Our target is an HNH nuclease domain-containing protein from Eubacteriales, or possibly just one domain of it.

Here is the target sequence: MCFPSDICNYTEAGRTKIHSLQKAIDPWTLQQLMQNPIRGKSAELNDNRISLYVAQRGKCAITGDALELGDMNVHHIIPTHLQGDDRYANLVLLTSDAHKLVHAIQEETVQKYLLKLQNCTIHFQRLNKMRKHAGLSEISTNR

And here is the minibinder we start from: NEEARFERLRNIFLKAVQYMINERKEEGKGEDEEDDEALQRVYDELKAAENLEELRRILREFSGEVEGFSEEVKEYAAGLFQLYFLFLRQ

Co-folded model of the target and the binder:
């Protein structure tokens, strides 16, 4: 599970390099994605899931939380019932809580998940882009 | 087979790098021109690659070049290289 010595990106002493590697990608998780496609989903979706996991650096696109196998959702930006497809441009990986915030209709639900995610730096631009595609109002950053 | 493994891996890499490029543009980051040029070069080289050894060379060179790049691009390079090694182990 060790990576080769090609790791060459330091901004600080060796502690920063080790920390950076630990945060980028969990090799166990990546291996499981490669070996265990989601049953009932297209091959395109399953390969794009791998591409997105790497491109998102193993992190939720909205919260920055690490994507865990039990807490990783392949989200369609344009929903399938509105003719959204499995191309990579229409997919993004989210934690369950982020996914709930994307779809939250009632202000009570919005506030519930904003409170639950208060220790995250929420990417409001991405959140609101996804909400717009779902036909929902923006969540304001000025509170 | 080897050709099918190569094509699948190359496609996974191309889509990952395209996502990286698109998201950096979408976010409107005042990005270092050098970072963006490097990602585009990696994309173009991956698209032109003909075999697994070329994929390896491209990723090794990218990993070796990222010292002056943003932390985000350094993490991209590490993730792509990690994916390459894990794919070979399948």
């Amino acid at each position: 599970m060790c990576f080769p010595s090609d790791i060459c990106n330091y901004t600080e002493a060796g502690r920063t390099k080790i920390h950076s590697l630990q945060k980028a990608i969990d090799p166990w998780t990546l291996q499981q994605l490669m070996q265990n496609p989601i049953r009932g989903k297209s091959a395109e979706l399953n390969d794009n899931r791998i591409s997105l996991y790497v491109a998102q650096r193993g992190k939720c696109a909205i919260t920055g939380d690490a994507l865990e196998l039990g807490d990783m959702n392949v989200h369609h930006i344009i929903p399938t019932h509105l003719q959204g497809d499995d191309r990579y441009a229409n997919l993004v990986l989210l934690t369950s809580d982020a996914h709930k915030l994307v779809h939250a209709i009632q202000e009570e639900t919005v506030q519930k998940y904003l409170l639950k995610l208060q220790n995250c730096t929420i990417h409001f631009q991405r959140l609101n882009k996804m909400r717009k595609h779902a036909g929902l109002s923006e969540i304001s950053t000025n509170r | 087979n080897e050709e099918a493994r190569f094509e699948r891996l190359r496609n996974i890499f191309l889509k990952a790098v395209q996502y990286m490029i698109n998201e950096r543009k979408e976010e409107g980051k005042g990005e270092d021109e050098e970072d963006d040029e490097a990602l585009q070069r990696v994309y173009d080289e991956l698209k032109a690659a003909e075999n697994l050894e070329e994929l390896r060379r491209i990723l090794r060179e990218f990993s070796g070049e990222v010292e002056g790049f943003s932390e985000e691009v350094k993490e991209y390079a590490a993730g792509l290289f990690q994916l390459y090694f894990l794919f070979l182990r399948q």

Every structure here is computed, as is every verdict on whether a change strengthens, weakens or preserves binding; nothing is measured.

## Round 1: F87->Y

We begin in the binder's fourth helix, where F87 rests against the target's M34. The substitution F87->Y adds a hydroxyl to that ring.

Predicted affinity is far lower than for the starting design. Tyrosine still meets M34, but the binder shifts, and its K15 picks up hydrogen bonds to the target's N48 and Y88. The hydroxyl finds no steady partner, so it may be an unrewarded polar group beside a greasy methionine.

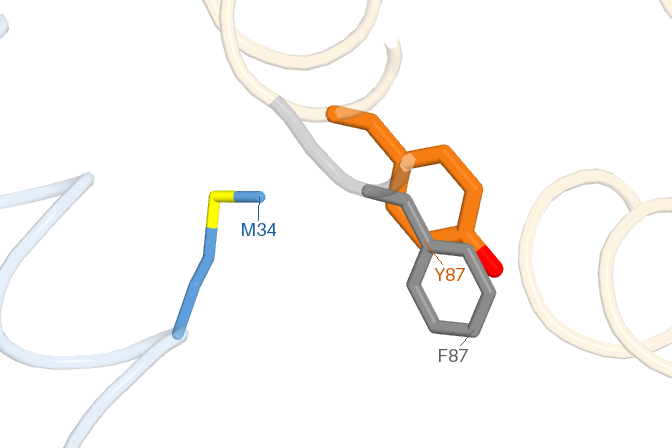
F87->Y next to the target's M34, with the old side chain in gray, the new one in orange and target residues in blue. Throughout, dashed lines are the polar contacts of just the one model drawn; only those that persist from model to model count as bonds in the text.

## Round 2: K74->L

Next comes K74->L, in the same helix, replacing a lysine that has no steady contact with the target.

This variant has much lower predicted affinity. Leucine only grazes the target's L21, while the binder loses other contacts, including the salt bridge from its E72 to the target's R57. Perhaps the lysine helps the binder's own structure or charge balance, though the contacts cannot tell us.

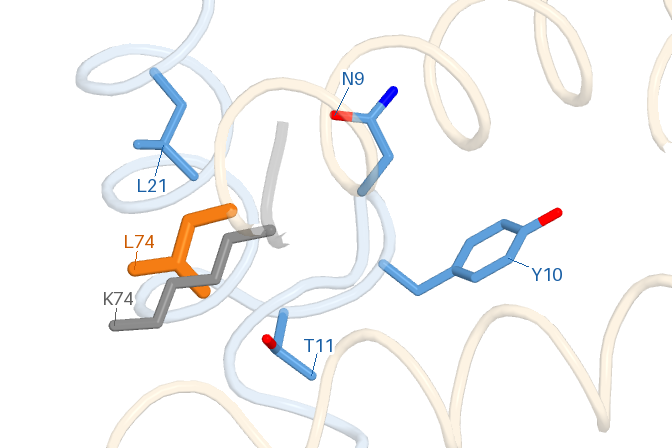
K74->L, shown with target residues N9, Y10, T11 and L21.

## Round 3: I12->V

Over in the binder's first helix, I12 lies against the target's D47, I50 and S51, with a hydrogen bond to S51 that involves the backbone. I12->V trims away one carbon.

The result is a far lower predicted affinity. Valine keeps all the same partners, but the pose moves. One reading is that the shorter side chain fills this space less well, so the helix has to settle differently to reach it.

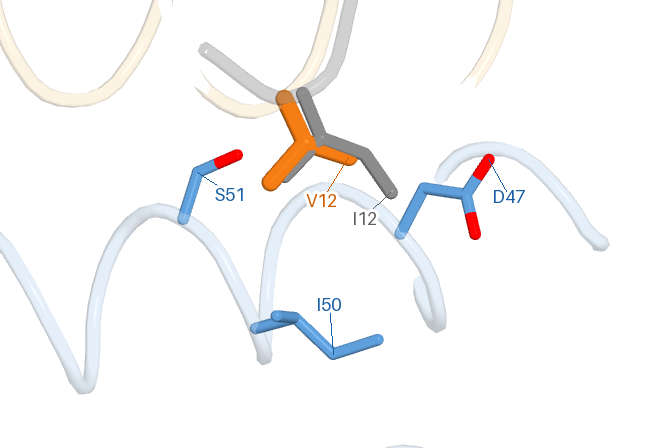
I12->V with the target's D47, I50 and S51.

## Round 4: R8->Y

One turn earlier, the binder's R8 lies along the target's D47 and forms a salt bridge with it. R8->Y puts a neutral aromatic ring there.

Predicted affinity comes out much lower. Tyrosine touches D47 and hydrogen-bonds to it, but the charge pairing is gone. The pose shifts, and the binder's I12 and A16 lose packing against the target. A neutral hydrogen bond seems a poor replacement for this salt bridge.

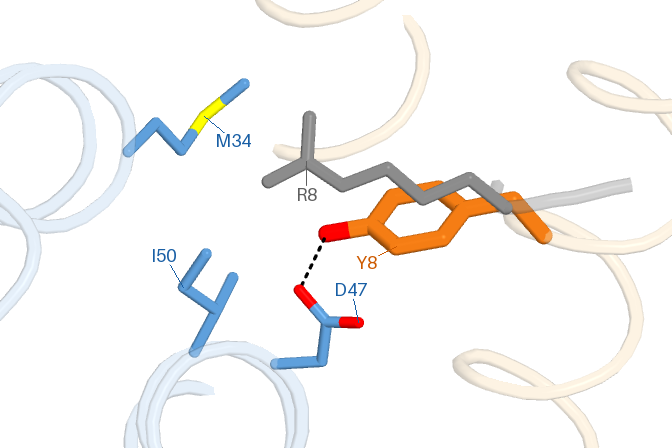
R8->Y near target residues M34, D47 and I50.

## Round 5: E67->M

Now consider E67, in a binder loop, with no lasting hold on the target. E67->M trades its charge for a flexible hydrophobic chain.

Here predicted affinity is lower. Methionine reaches the target's G14, K17 and I18, and other new contacts form, including a salt bridge from the binder's E71 to the target's K17. Yet the binder's E72 loses its bridge to the target's R57, and the binder's L80 and L83 come off the target's V54 and I50, respectively. The new patch apparently costs more at the existing interface than it returns.

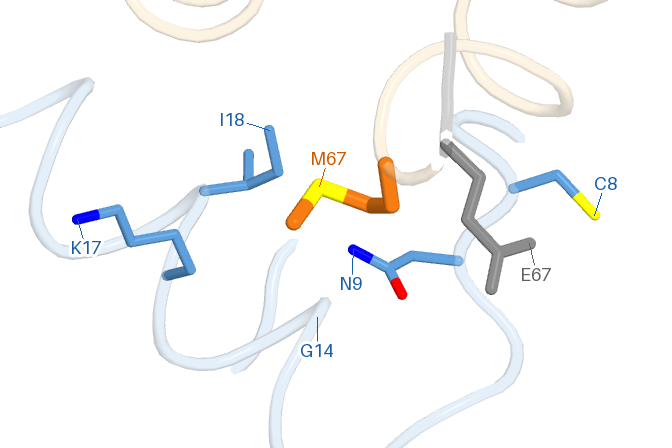
E67->M with the target's C8, N9, G14, K17 and I18.

## Round 6: I12->R

Back to the binder's I12, on the target's D47, I50 and S51. I12->R places a long, positive side chain within reach of that aspartate.

We get a much lower predicted affinity. R12 does form a salt bridge with D47, but the binder's R8 loses its own, and the side-chain packing on S51 disappears. The arginines probably compete for one partner, so a hydrophobic contact is given up for no net gain in charge pairing.

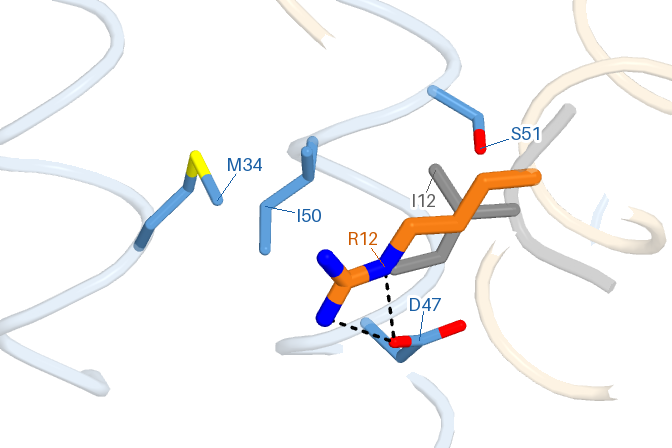
R12 in place of I12, among target residues M34, D47, I50 and S51.

## Round 7: K74->V

With K74->V, the binder's lysine that has no regular target partner becomes a small, branched hydrophobic residue.

Predicted affinity ends up far lower. Valine packs against the target's K17 and L21, while the binder's Y19 loses the target's Y88. Since leucine also fared badly, losing the lysine may matter more than which hydrophobic residue replaces it.

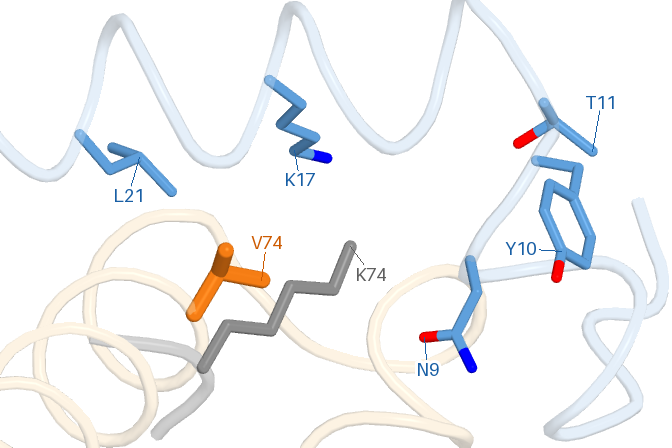
K74->V alongside the target's N9, Y10, T11, K17 and L21.

## Round 8: E71->I

The binder's E71, early in the fourth helix, also makes no steady target contact. The substitution is E71->I.

Predicted affinity is far lower, and the complex cannot be modelled with confidence, so we have no new contacts to trust. Glutamate often stabilizes the start of a helix, and losing that help is one possible explanation.

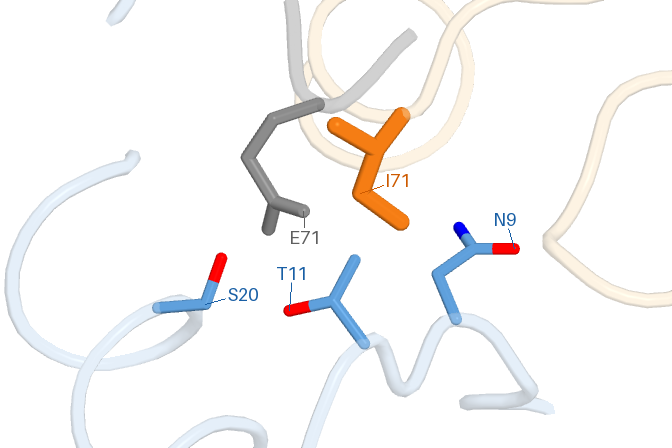
E71->I, with the variant laid onto the earlier design's pose, near target residues N9, T11 and S20.

## Round 9: L83->I

The binder's L83 sits in a hydrophobic patch made of the target's L30, M34, I50 and V54. L83->I keeps the size and moves the branch closer to the backbone.

Even this small change gives a far lower predicted affinity. Isoleucine touches the same residues, but the binder's Q18, E72 and L86 lose interactions with the target's Y88, R57 and P27, respectively. Shape seems to matter here, with a different fit being felt across the interface.

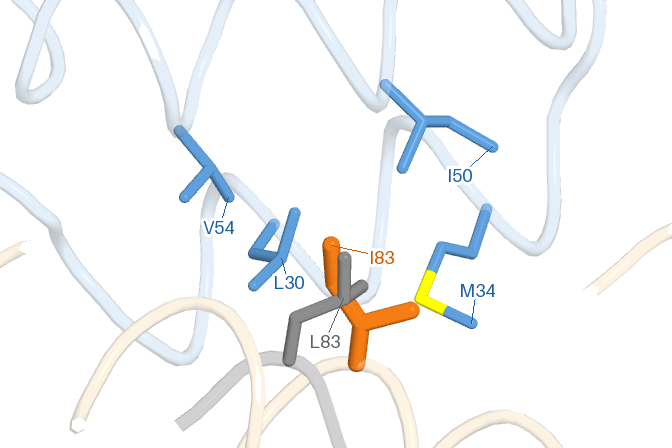
L83->I among the target's L30, M34, I50 and V54.

## Round 10: E27->D

In the first helix, the binder's E27 touches and hydrogen-bonds to the target's H123 and forms a salt bridge with the target's R126. E27->D shortens it while keeping the charge.

Predicted affinity is essentially unchanged, and the starting design stays in place. Aspartate keeps the hydrogen bond and the salt bridge, though the pose shifts and the packing on H123 is lost. The acidic group probably matters more than its exact reach.

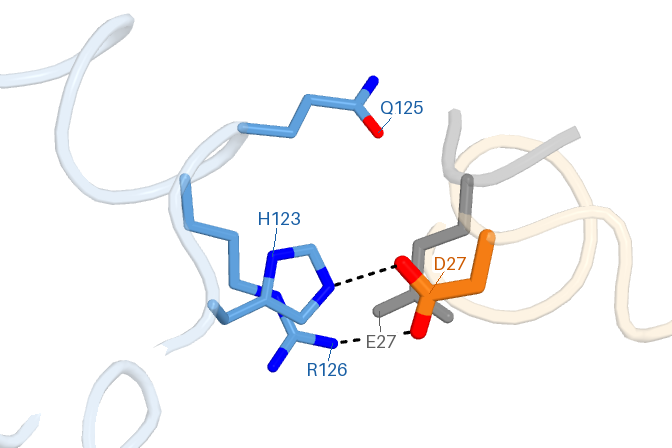
E27->D with target residues H123, Q125 and R126.

## Round 11: Q82->I

The binder's Q82, in the fourth helix, leans on the target's I25 and P27. Q82->I replaces its polar amide with a branched hydrocarbon.

Predicted affinity is higher, making this the best design so far, and we carry I82 forward. Isoleucine keeps both partners and adds the target's L21, although the binder's Y19 loses the target's Y88. These neighbors of position 82 are nonpolar, so isoleucine likely suits them better than an amide with no steady hydrogen bond to the target.

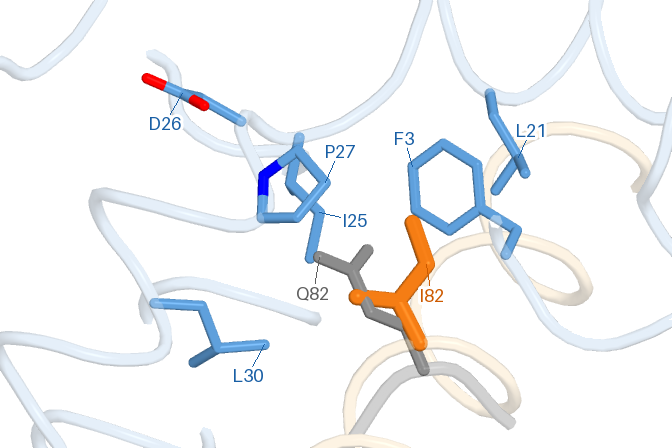
Q82->I with the target's F3, L21, I25, D26, P27 and L30.

## Round 12: M20->F

Working now with I82, we turn to the binder's M20, which touches the target's A55 from the first helix. M20->F makes it bulkier and more rigid.

Against the best design so far, predicted affinity is much lower. Phenylalanine finds no steady target contact and the pose moves, with the binder's L83 leaving the target's M34 and its E72 leaving the target's R57. The ring may not fit where a flexible methionine can.

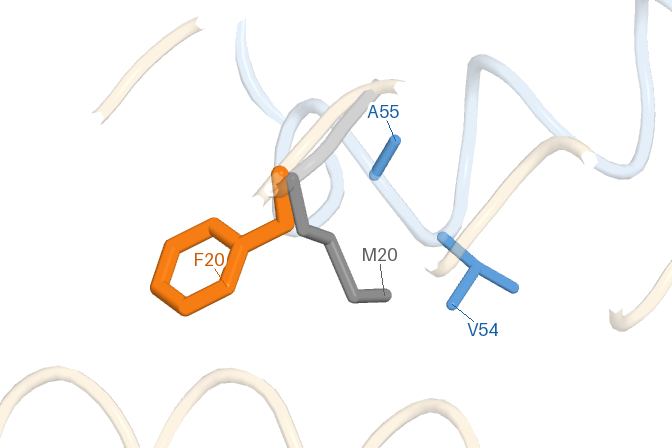
M20->F beside target residues V54 and A55.

## Round 13: A16->P

In the middle of the first helix, the binder's A16 sits against the target's S51. The substitution is A16->P.

The prediction is for far lower affinity. Proline touches the target's S51, V54 and A55, but the pose shifts, and the binder's I12, Q18 and Y19 all lose contacts. Proline lacks the backbone NH that a helix needs, so a distorted helix is the likely cost.

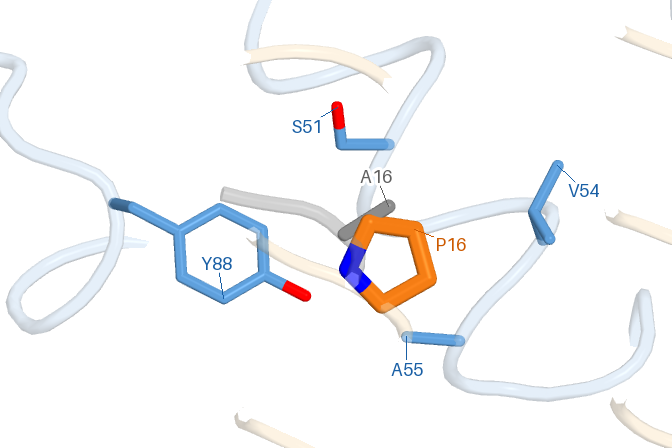
A16->P with the target's S51, V54, A55 and Y88.

## Round 14: E72->W

In the best design so far, the binder's E72 lies against the target's R57. E72->W swaps this acid in the fourth helix for a large aromatic residue.

Predicted affinity is much lower, and no reliable bound arrangement emerges. Removing a negative charge beside an arginine while adding bulk could be the trouble, but without a dependable structure that remains a guess.

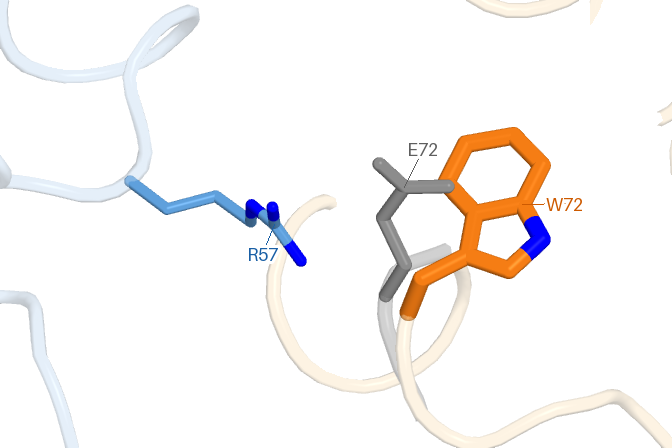
E72->W and the target's R57.

## Round 15: R8->H

We revisit the binder's R8 and its salt bridge to the target's D47. R8->H brings in a shorter, mostly uncharged side chain.

Far lower predicted affinity follows. Like tyrosine, histidine touches and hydrogen-bonds to D47 without a salt bridge, and again the binder's I12 and A16 lose packing. Together, these variants suggest that arginine's charge and reach help seat this end of the helix.

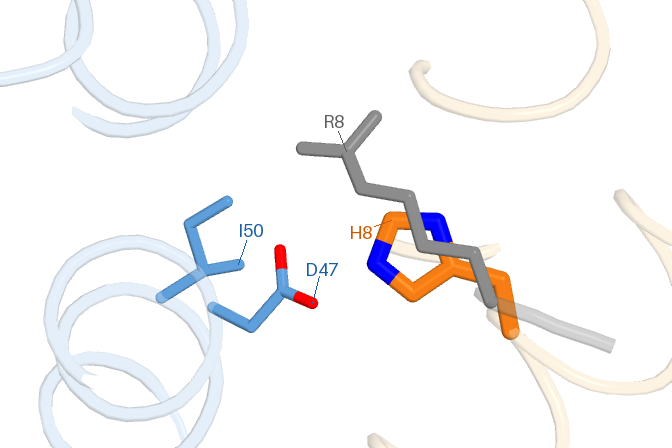
R8->H near target residues D47 and I50.

## Round 16: I12->L

In the best design so far, the binder's I12 touches the target's D47 and S51 and has the backbone hydrogen bond to S51. I12->L moves its branch one carbon outward.

This gives higher predicted affinity, so L12 joins I82 in the best design so far. Leucine keeps the same partners while the pose adjusts. The binder's A16 now makes a backbone hydrogen bond with the target's S51 and packs on the target's A55, which the binder's M20 gives up. The binder's K15 also hydrogen-bonds to the target's N48, but that bond appears in several weaker variants too. Leucine may simply fit better and favor the helix, without valine's loss of volume or arginine's competing charge.

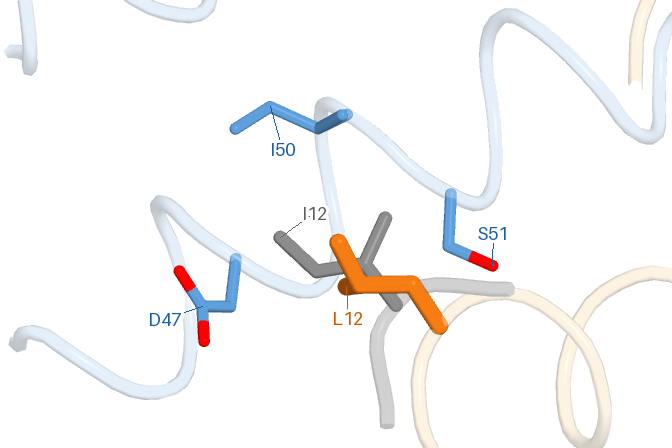
I12->L with the target's D47, I50 and S51.

## Round 17: K74->V

K74->V comes up again, now alongside L12 and I82. The binder's lysine still has no steady target contact.

Predicted affinity is far lower here too. This time valine has no lasting contact either, the pose shifts, and the binder's L12, A16 and Y19 lose packing on the target's S51, A55 and Q56, respectively. Hydrophobic replacements fare badly whether or not they reach the target, which points to some indirect role for the lysine.

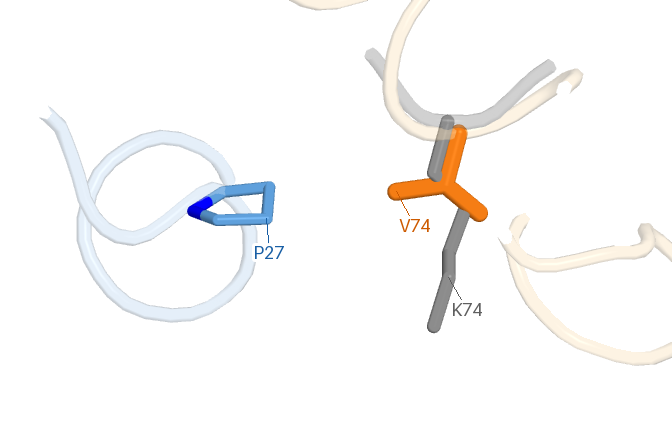
K74->V, with the old binder laid onto the new pose and the target's P27 drawn.

## The design and its target

The best design overall comes from round 16 and carries Q82->I and I12->L. Its predicted affinity is higher than that of the starting design, and its interface is modelled with confidence.

Its sequence is: NEEARFERLRNLFLKAVQYMINERKEEGKGEDEEDDEALQRVYDELKAAENLEELRRILREFSGEVEGFSEEVKEYAAGLFILYFLFLRQ

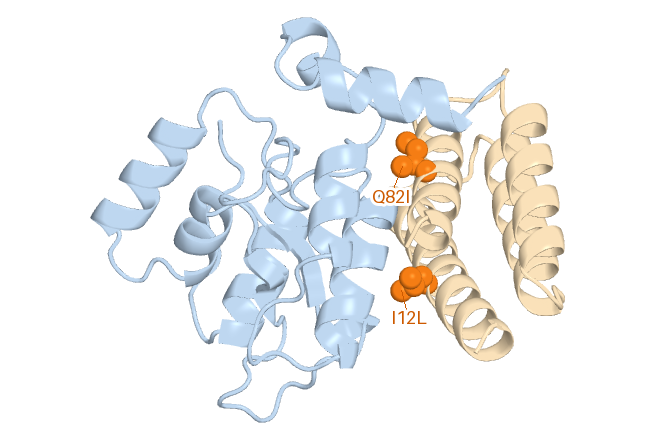
The whole final complex, with the target in pale blue, the binder in pale orange and the side chains that differ from the start as orange spheres.

So what does this target want? The predictions favor a binder whose first and fourth helices combine closely fitted hydrophobic residues with matched charges.

On the first helix, they favor arginine at position 8 for the target's D47, leucine at 12 against the target's D47 and S51, and alanine over proline at 16, near the target's S51 and A55. The binder's K15 and Y19 meet the target's Y88, with Y19 also covering L52, A55 and Q56, though neither position was varied. The binder's E23 and E27 pair with the target's R126, and either acid appears to serve at 27.

On the fourth helix, the predictions favor isoleucine at 82, which ends up against the target's I7, I25 and P27. They prefer leucine at 83, on the target's L30, M34 and V54, and phenylalanine at 87, on M34. The binder's F85 and L86 extend this hydrophobic face, while its E72 and E75 pair with the target's R57.

They disfavor neutral rings at binder position 8, valine or a rival arginine at 12, and bulky aromatics at 20 and 72. They also argue against making the charged positions 67, 71 and 74 hydrophobic, even though those residues make no steady contact with the target.